Interviewer: We start from a 73-residue minibinder against a nuclear transport factor 2 family protein from Pseudomonadota.

The target sequence is: MDEFNMFAERYVAAWNETDAEARRAAIAALWTQDGAQLNKTLEAHGHQAIETRIVNSHNKWVRDAGYLFRSARNADGHHNTVKFSWEMVRPDDGTVVSVGVDFLLLDEEGRILADYQFIEPSRPART

The starting design is: MSEEEKEKAIEKFIERVKDALKVFLEFFKDRMKKMPEEEKEDPIKEFQKHFSHLLKHYAKELKKLIEKLEKEE

Modelled complex:
Amino acid sequence: MDEFNMFAERYVAAWNETDAEARRAAIAALWTQDGAQLNKTLEAHGHQAIETRIVNSHNKWVRDAGYLFRSARNADGHHNTVKFSWEMVRPDDGTVVSVGVDFLLLDEEGRILADYQFIEPSRPART
Amino acid sequence: MSEEEKEKAIEKFIERVKDALKVFLEFFKDRMKKMPEEEKEDPIKEFQKHFSHLLKHYAKELKKLIEKLEKEE
Repeated sequence: MDEFNMFAERYVAAWNETDAEARRAAIAALWTQDGAQLNKTLEAHGHQAIETRIVNSHNKWVRDAGYLFRSARNADGHHNTVKFSWEMVRPDDGTVVSVGVDFLLLDEEGRILADYQFIEPSRPART
Repeated sequence: MSEEEKEKAIEKFIERVKDALKVFLEFFKDRMKKMPEEEKEDPIKEFQKHFSHLLKHYAKELKKLIEKLEKEE
């Protein structure tokens, strides 16, 4: 597995992490102090806002709904950028229930300055 | 800092900007090809938000680079 896919797996692991202190440490290792995450509906700036964003997603989708996030193992990088896809899956059978793409802008030390997230819309026929 | 070192710093910055823009634009172009026309408004707004933030980031980094190079004269 190349360095870009290893990075994508470390990134996704933070969203699945159940231990609050380990999650906080992972965020500090992944993002710069002033780093940001943006998606369609929110902007999170700094470690505390990013932690709140991740905790809310984890509690809703992993803790309460029983899903897991995983890398699609398609990470690609060039200089200080990384692009990768991720999936939210039902662990019992691997059914994919959400997908997205993140574009990461990194500093010289490989930490995230900005994370531009695109989440694909859900289909309305879900039961 | 030598003139060669200043030129390399500018070239490195330009390469990073070009790479990031290429990745964003190619992804957006491919995403739009897969969508019905009536569904394109929301993805376009999302892209504009992200692209604006990226451009603002690079504008700040360029300003910092210029200030650094001027002080080393």

How does it sit?

Designer: Two helices lie across the target's strands and nearby loops. On the first, Val23, Phe24 and Phe27 cover a hydrophobic patch around target Phe103, while Lys12, Arg16 and Asp19 reach the loops. On the second, Glu46, Lys49, His50, His53 and Leu54 line the surface formed by target Leu38, Lys40, Tyr116 and Phe118. All structures and effects on binding here are computed, with nothing measured in an assay.

Interviewer: What happens with binder His50 to Gln?

Designer: It is predicted to be strongly deleterious. The histidine nestles among target Leu38, Asn39, Tyr116 and Phe118 and hydrogen-bonds to the Gln117 backbone. With glutamine, the binder cannot be placed reliably, so perhaps a flexible amide fits poorly where the ring sits.

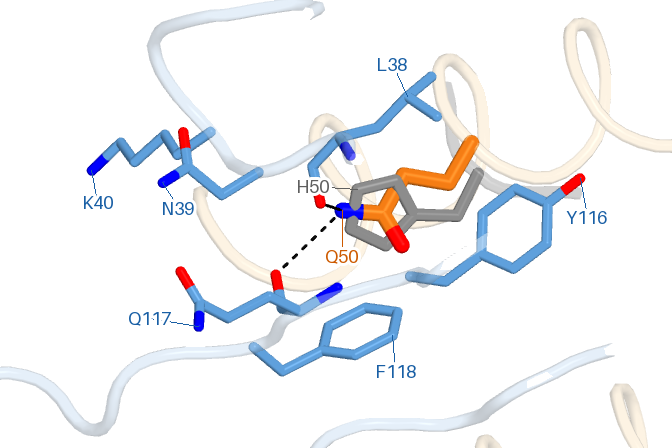
His50 to Gln near target Leu38, Tyr116 and Phe118, with the old side chain gray, the new one orange and target residues blue. Here and below, any dashes link polar atoms that lie close in one sampled model; the text goes by what most predictions agree on, which may be fewer bonds.

Interviewer: And Lys12 to His, on the first helix?

Designer: That is predicted to be neutral. The salt bridge to target Glu108 disappears and histidine finds no lasting partner, though small contacts form elsewhere. The bridge seems dispensable, and the starting design stays the current lead.

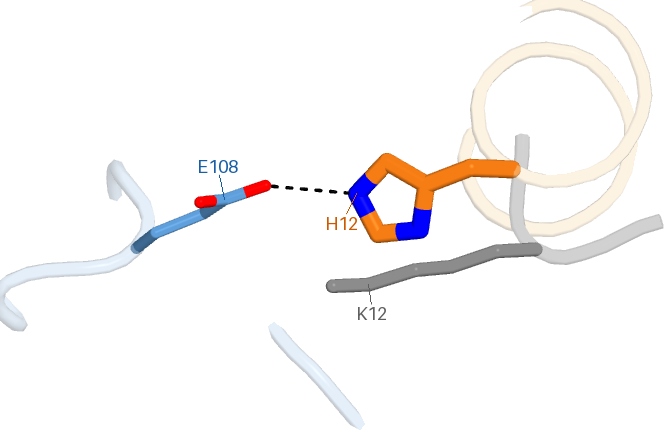
Lys12 to His beside target Glu108.

Interviewer: What about Leu54 to Phe together with Tyr58 to Met?

Designer: The pair ranks worse. Phe54 keeps leucine's contacts with target Tyr116 and adds Leu105, while Met58, like the tyrosine, only grazes Leu105. Binder Lys49 loses its hydrogen bond to the target's Leu42 backbone. Extra bulk may disturb the helix's seating, but neither mutation can be blamed alone.

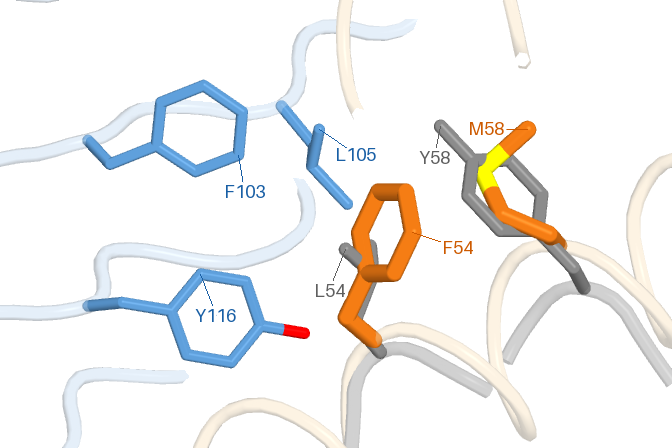
Leu54 to Phe and Tyr58 to Met, with target Phe103, Leu105 and Tyr116.

Interviewer: How does Lys49 to Phe fare?

Designer: The modelled interface deteriorates, leaving the pose uncertain. Lysine lies against target Leu38 and Glu43 and hydrogen-bonds to the backbone of Asn39 and Leu42. A phenyl ring cannot donate those bonds, which probably matters here.

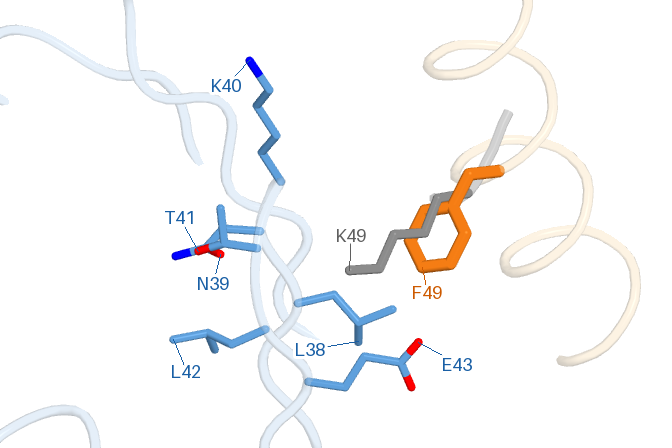
Lys49 to Phe, laid onto the earlier pose, beside target Leu38 through Glu43.

Interviewer: What does His50 to Gly do?

Designer: This candidate ranks far worse, with no dependable pose. Glycine leaves no side chain to meet target Tyr116 or its neighbours, and its flexibility may also weaken the helix.

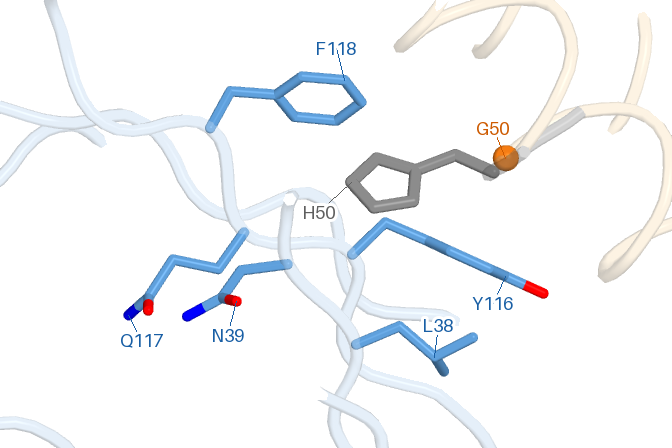
His50 to Gly, facing target Leu38, Tyr116 and Phe118.

Interviewer: And Leu54 to His?

Designer: The modelled interface deteriorates sharply, and no convincing arrangement emerges. Leucine rests against target Tyr116, which also hydrogen-bonds to the binder backbone there. A polar ring is plausibly a poor substitute in that hydrophobic contact.

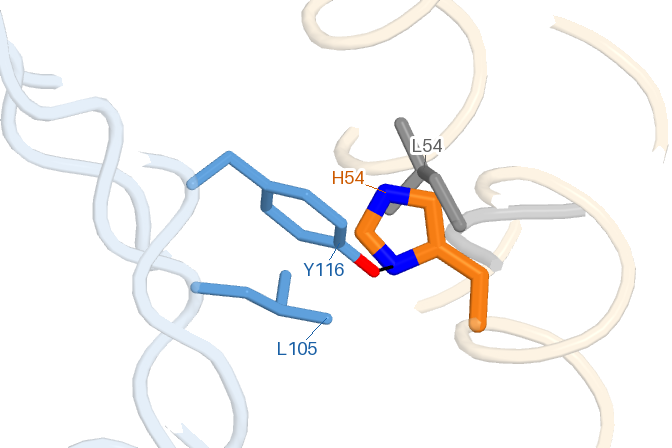
Leu54 to His near target Leu105 and Tyr116.

Interviewer: How about Glu46 to Arg?

Designer: It ranks far worse. Glutamate lies against target Lys40 and Phe118, whereas the arginine variant has no trustworthy pose. A long, positively charged side chain beside that lysine could bring both repulsion and crowding.

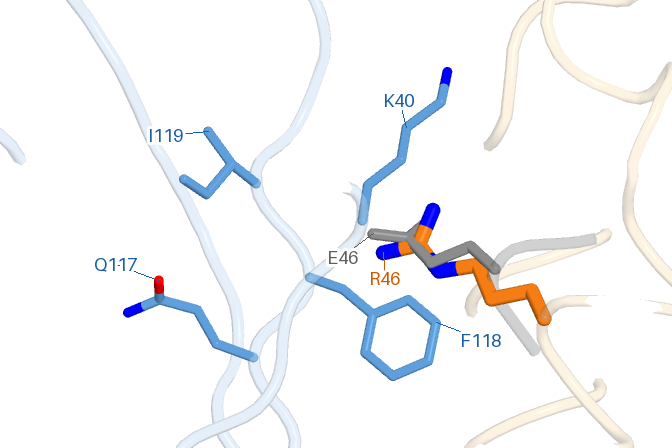
Glu46 to Arg beside target Lys40 and Phe118.

Interviewer: And Glu46 to Asp?

Designer: The ranking is essentially unchanged. Aspartate keeps the negative charge and still touches target Lys40 and Phe118, so a shorter reach appears tolerable. The mutation is not carried forward.

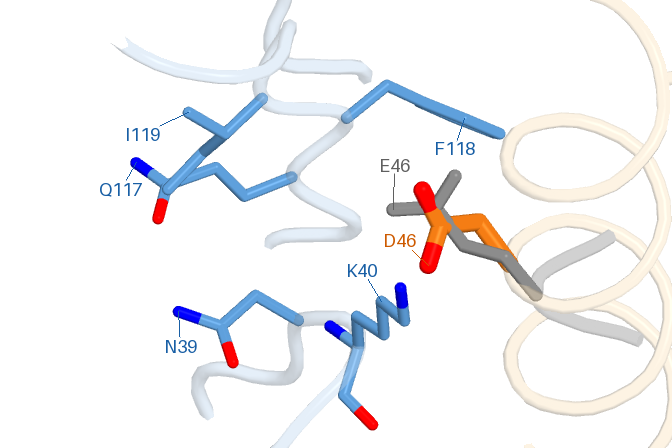
Glu46 to Asp, with target Lys40, Gln117 and Phe118.

Interviewer: On the first helix, what comes of Phe24 to Thr?

Designer: That is predicted to be deleterious. Phenylalanine spans target Phe103 and Tyr116, but threonine reaches only Phe103. The binder shifts: its Phe28 moves onto Tyr116, Asp19 loses its hydrogen bond to target His79, and Glu46 leaves Lys40 and Phe118. The large ring seems to help hold both helices in position.

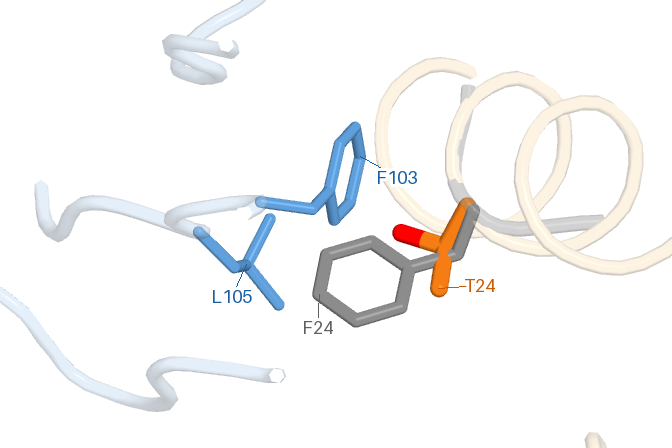
Phe24 to Thr near target Phe103 and Leu105, with the old binder laid onto the new pose.

Interviewer: What about His50 to Asn?

Designer: It ranks worse, and the binder's placement is uncertain. Asparagine can imitate some of histidine's hydrogen bonding, but like glutamine it apparently cannot replace the ring against target Tyr116 and Phe118.

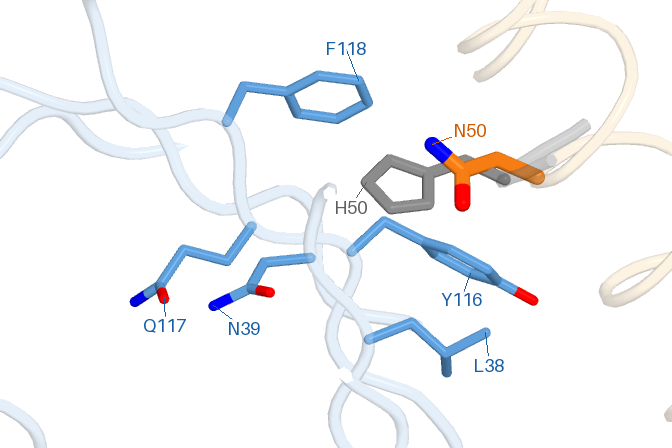
His50 to Asn among target Leu38, Tyr116, Gln117 and Phe118.

Interviewer: And His53 to Asn, a turn further along?

Designer: The mutation is predicted to be highly deleterious. His53 leans on target Leu38 and Tyr116 and hydrogen-bonds to that tyrosine. Asparagine gives no reliable pose, perhaps because it is too short and small to do both jobs.

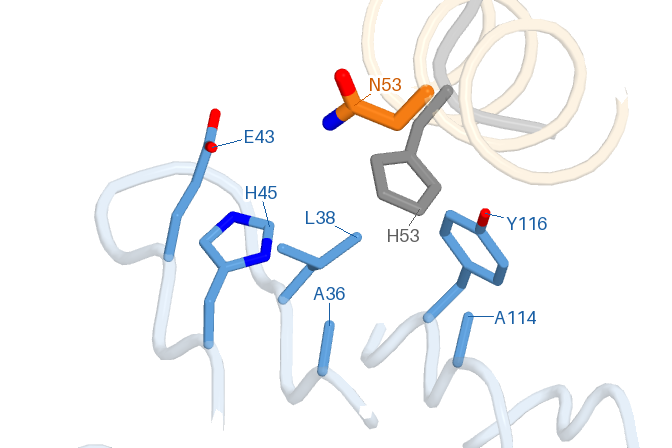
His53 to Asn near target Leu38 and Tyr116.

Interviewer: What happens with Asp19 to Ser plus His50 to Ala?

Designer: The modelled interface improves, and this candidate becomes the current lead. Ser19 rests against target His79 where aspartate made a hydrogen bond. Ala50 keeps only the Tyr116 contact, and binder His57 gains target Leu113.

Histidine is therefore not essential at position 50. Alanine favors helices, unlike glycine, and has no polar group to bury, unlike the amides, which might explain the contrast. Because the mutations arrive together, though, neither can take the credit.

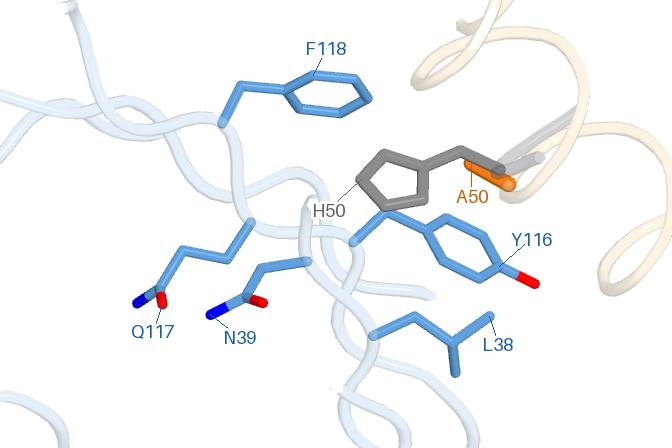
His50 to Ala, with target Leu38, Tyr116 and Phe118.

Interviewer: From there, how does Ala50 to Val do?

Designer: It ranks worse than the current lead. Valine adds target Phe118 to the Tyr116 contact, but the first helix rearranges its contacts: binder Phe24 trades Tyr116 for Phe118, and Phe27 loses Phe103. The branched side chain may be too bulky for this seating, and it is less comfortable in a helix.

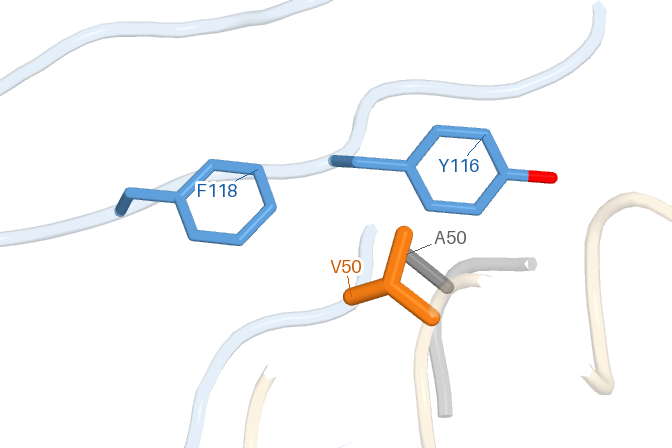
Ala50 to Val against target Tyr116 and Phe118.

Interviewer: And Val23 to Ala?

Designer: That is predicted to be beneficial, so it joins the current lead. Valine touches target His78 and Phe103, while alanine touches Thr81 and Phe103. A lone methyl group may let the first helix settle more comfortably onto the strands.

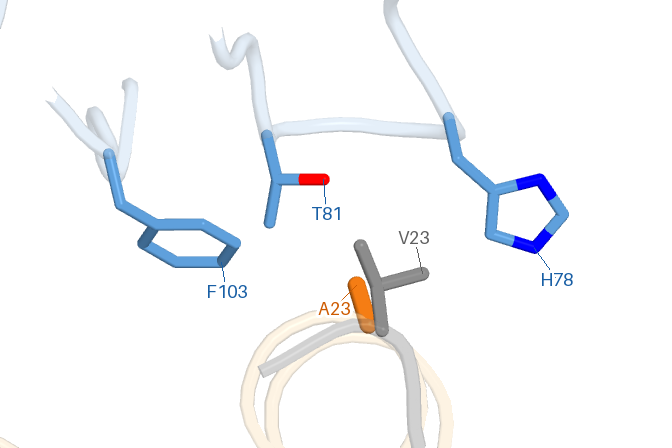
Val23 to Ala near target His78, Thr81 and Phe103.

Interviewer: What about His57 to Val?

Designer: This candidate ranks better and takes over as the current lead. Both side chains contact target Leu105 and Leu113, but nonpolar valine is probably the better match for leucines. Elsewhere, binder Arg16 gains target Asp107 and Glu108, while Phe24 loses Tyr116 and Tyr58 loses Leu105.

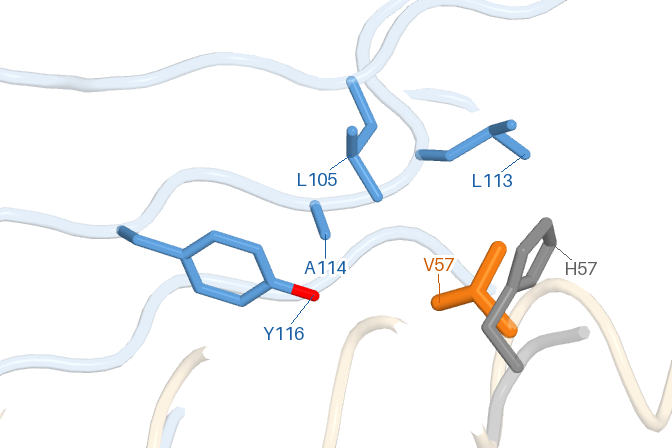
His57 to Val beside target Leu105 and Leu113.

Interviewer: How does Glu46 to Gln compare?

Designer: It is predicted to be neutral, so glutamate stays. Glutamine retains target Lys40 and Phe118 and adds a hydrogen bond to the Gln117 backbone. Taken with the aspartate and arginine results, this suggests that a negative charge is optional here, while a positive one is unwelcome.

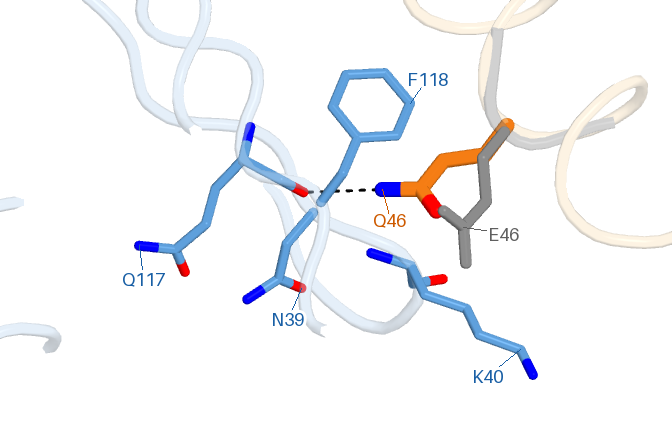
Glu46 to Gln, with target Lys40, Gln117 and Phe118.

Interviewer: And Ala20 to Ile with Leu54 to Thr?

Designer: Together they are predicted to be deleterious. Ala20 only brushes the target, whereas isoleucine presses on its Thr81. Thr54 keeps target Leu105 but exchanges leucine's packing on Tyr116 for an added hydrogen bond. Binder Arg16 and Ser19 lose their hydrogen bonds to target Asn80, although Arg16 gains a salt bridge to Glu108. Crowding at position 20 or lost hydrophobic cover at 54 could be responsible; this candidate cannot separate them.

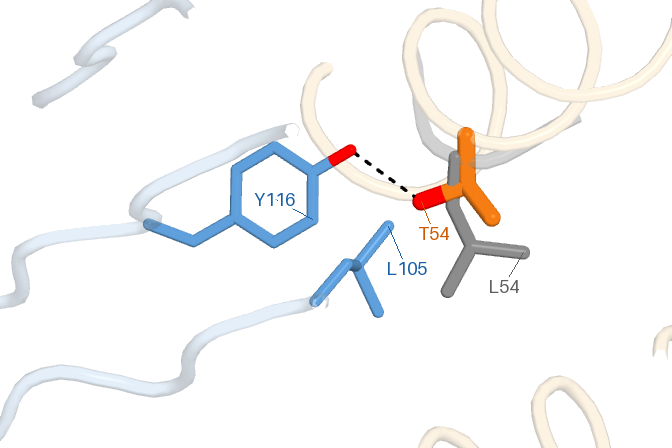
Leu54 to Thr near target Leu105 and Tyr116.

Interviewer: Which design comes out best overall?

Designer: The one carrying Asp19 to Ser, Val23 to Ala, His50 to Ala and His57 to Val. It ranks far better than the start, and its interface is predicted with confidence.

Its sequence is: MSEEEKEKAIEKFIERVKSALKAFLEFFKDRMKKMPEEEKEDPIKEFQKAFSHLLKVYAKELKKLIEKLEKEE

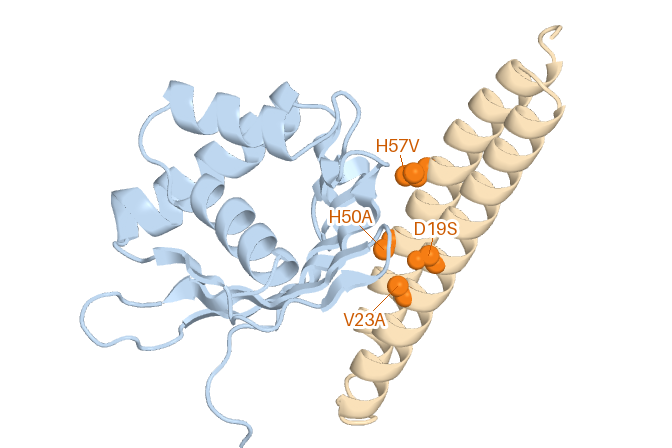
The final complex, with the target pale blue, the binder pale orange and side chains that differ from the start as orange spheres.

Interviewer: So what does this target want from a binder?

Designer: The predictions favor hydrophobic cover across its strands. Binder Phe24 and Phe27 sit on target Phe103, with Phe27 extending to Val101 and Phe118. Leu54 covers target Leu105 and Tyr116, and a compact nonpolar residue at 57 suits Leu105 and Leu113. Small side chains are favored among these larger ones: alanine ranks above valine at both 23 and 50.

They also favor keeping particular polar contacts, with binder Lys49 bonding to the target backbone at Asn39 and His53 to Tyr116. Position 46, beside target Lys40, accepts an acid or glutamine. Binder Arg16, Ser19 and Tyr58 hydrogen-bond to target Asn80 in the final model, though their individual worth is untested.

The substitutions to avoid, on these predictions, are arginine at 46, phenylalanine at 49, glycine or an amide at 50, asparagine at 53, histidine at 54 and threonine at 24. An added contact is not enough to justify a mutation, since the modelled fit of both helices seems to matter more.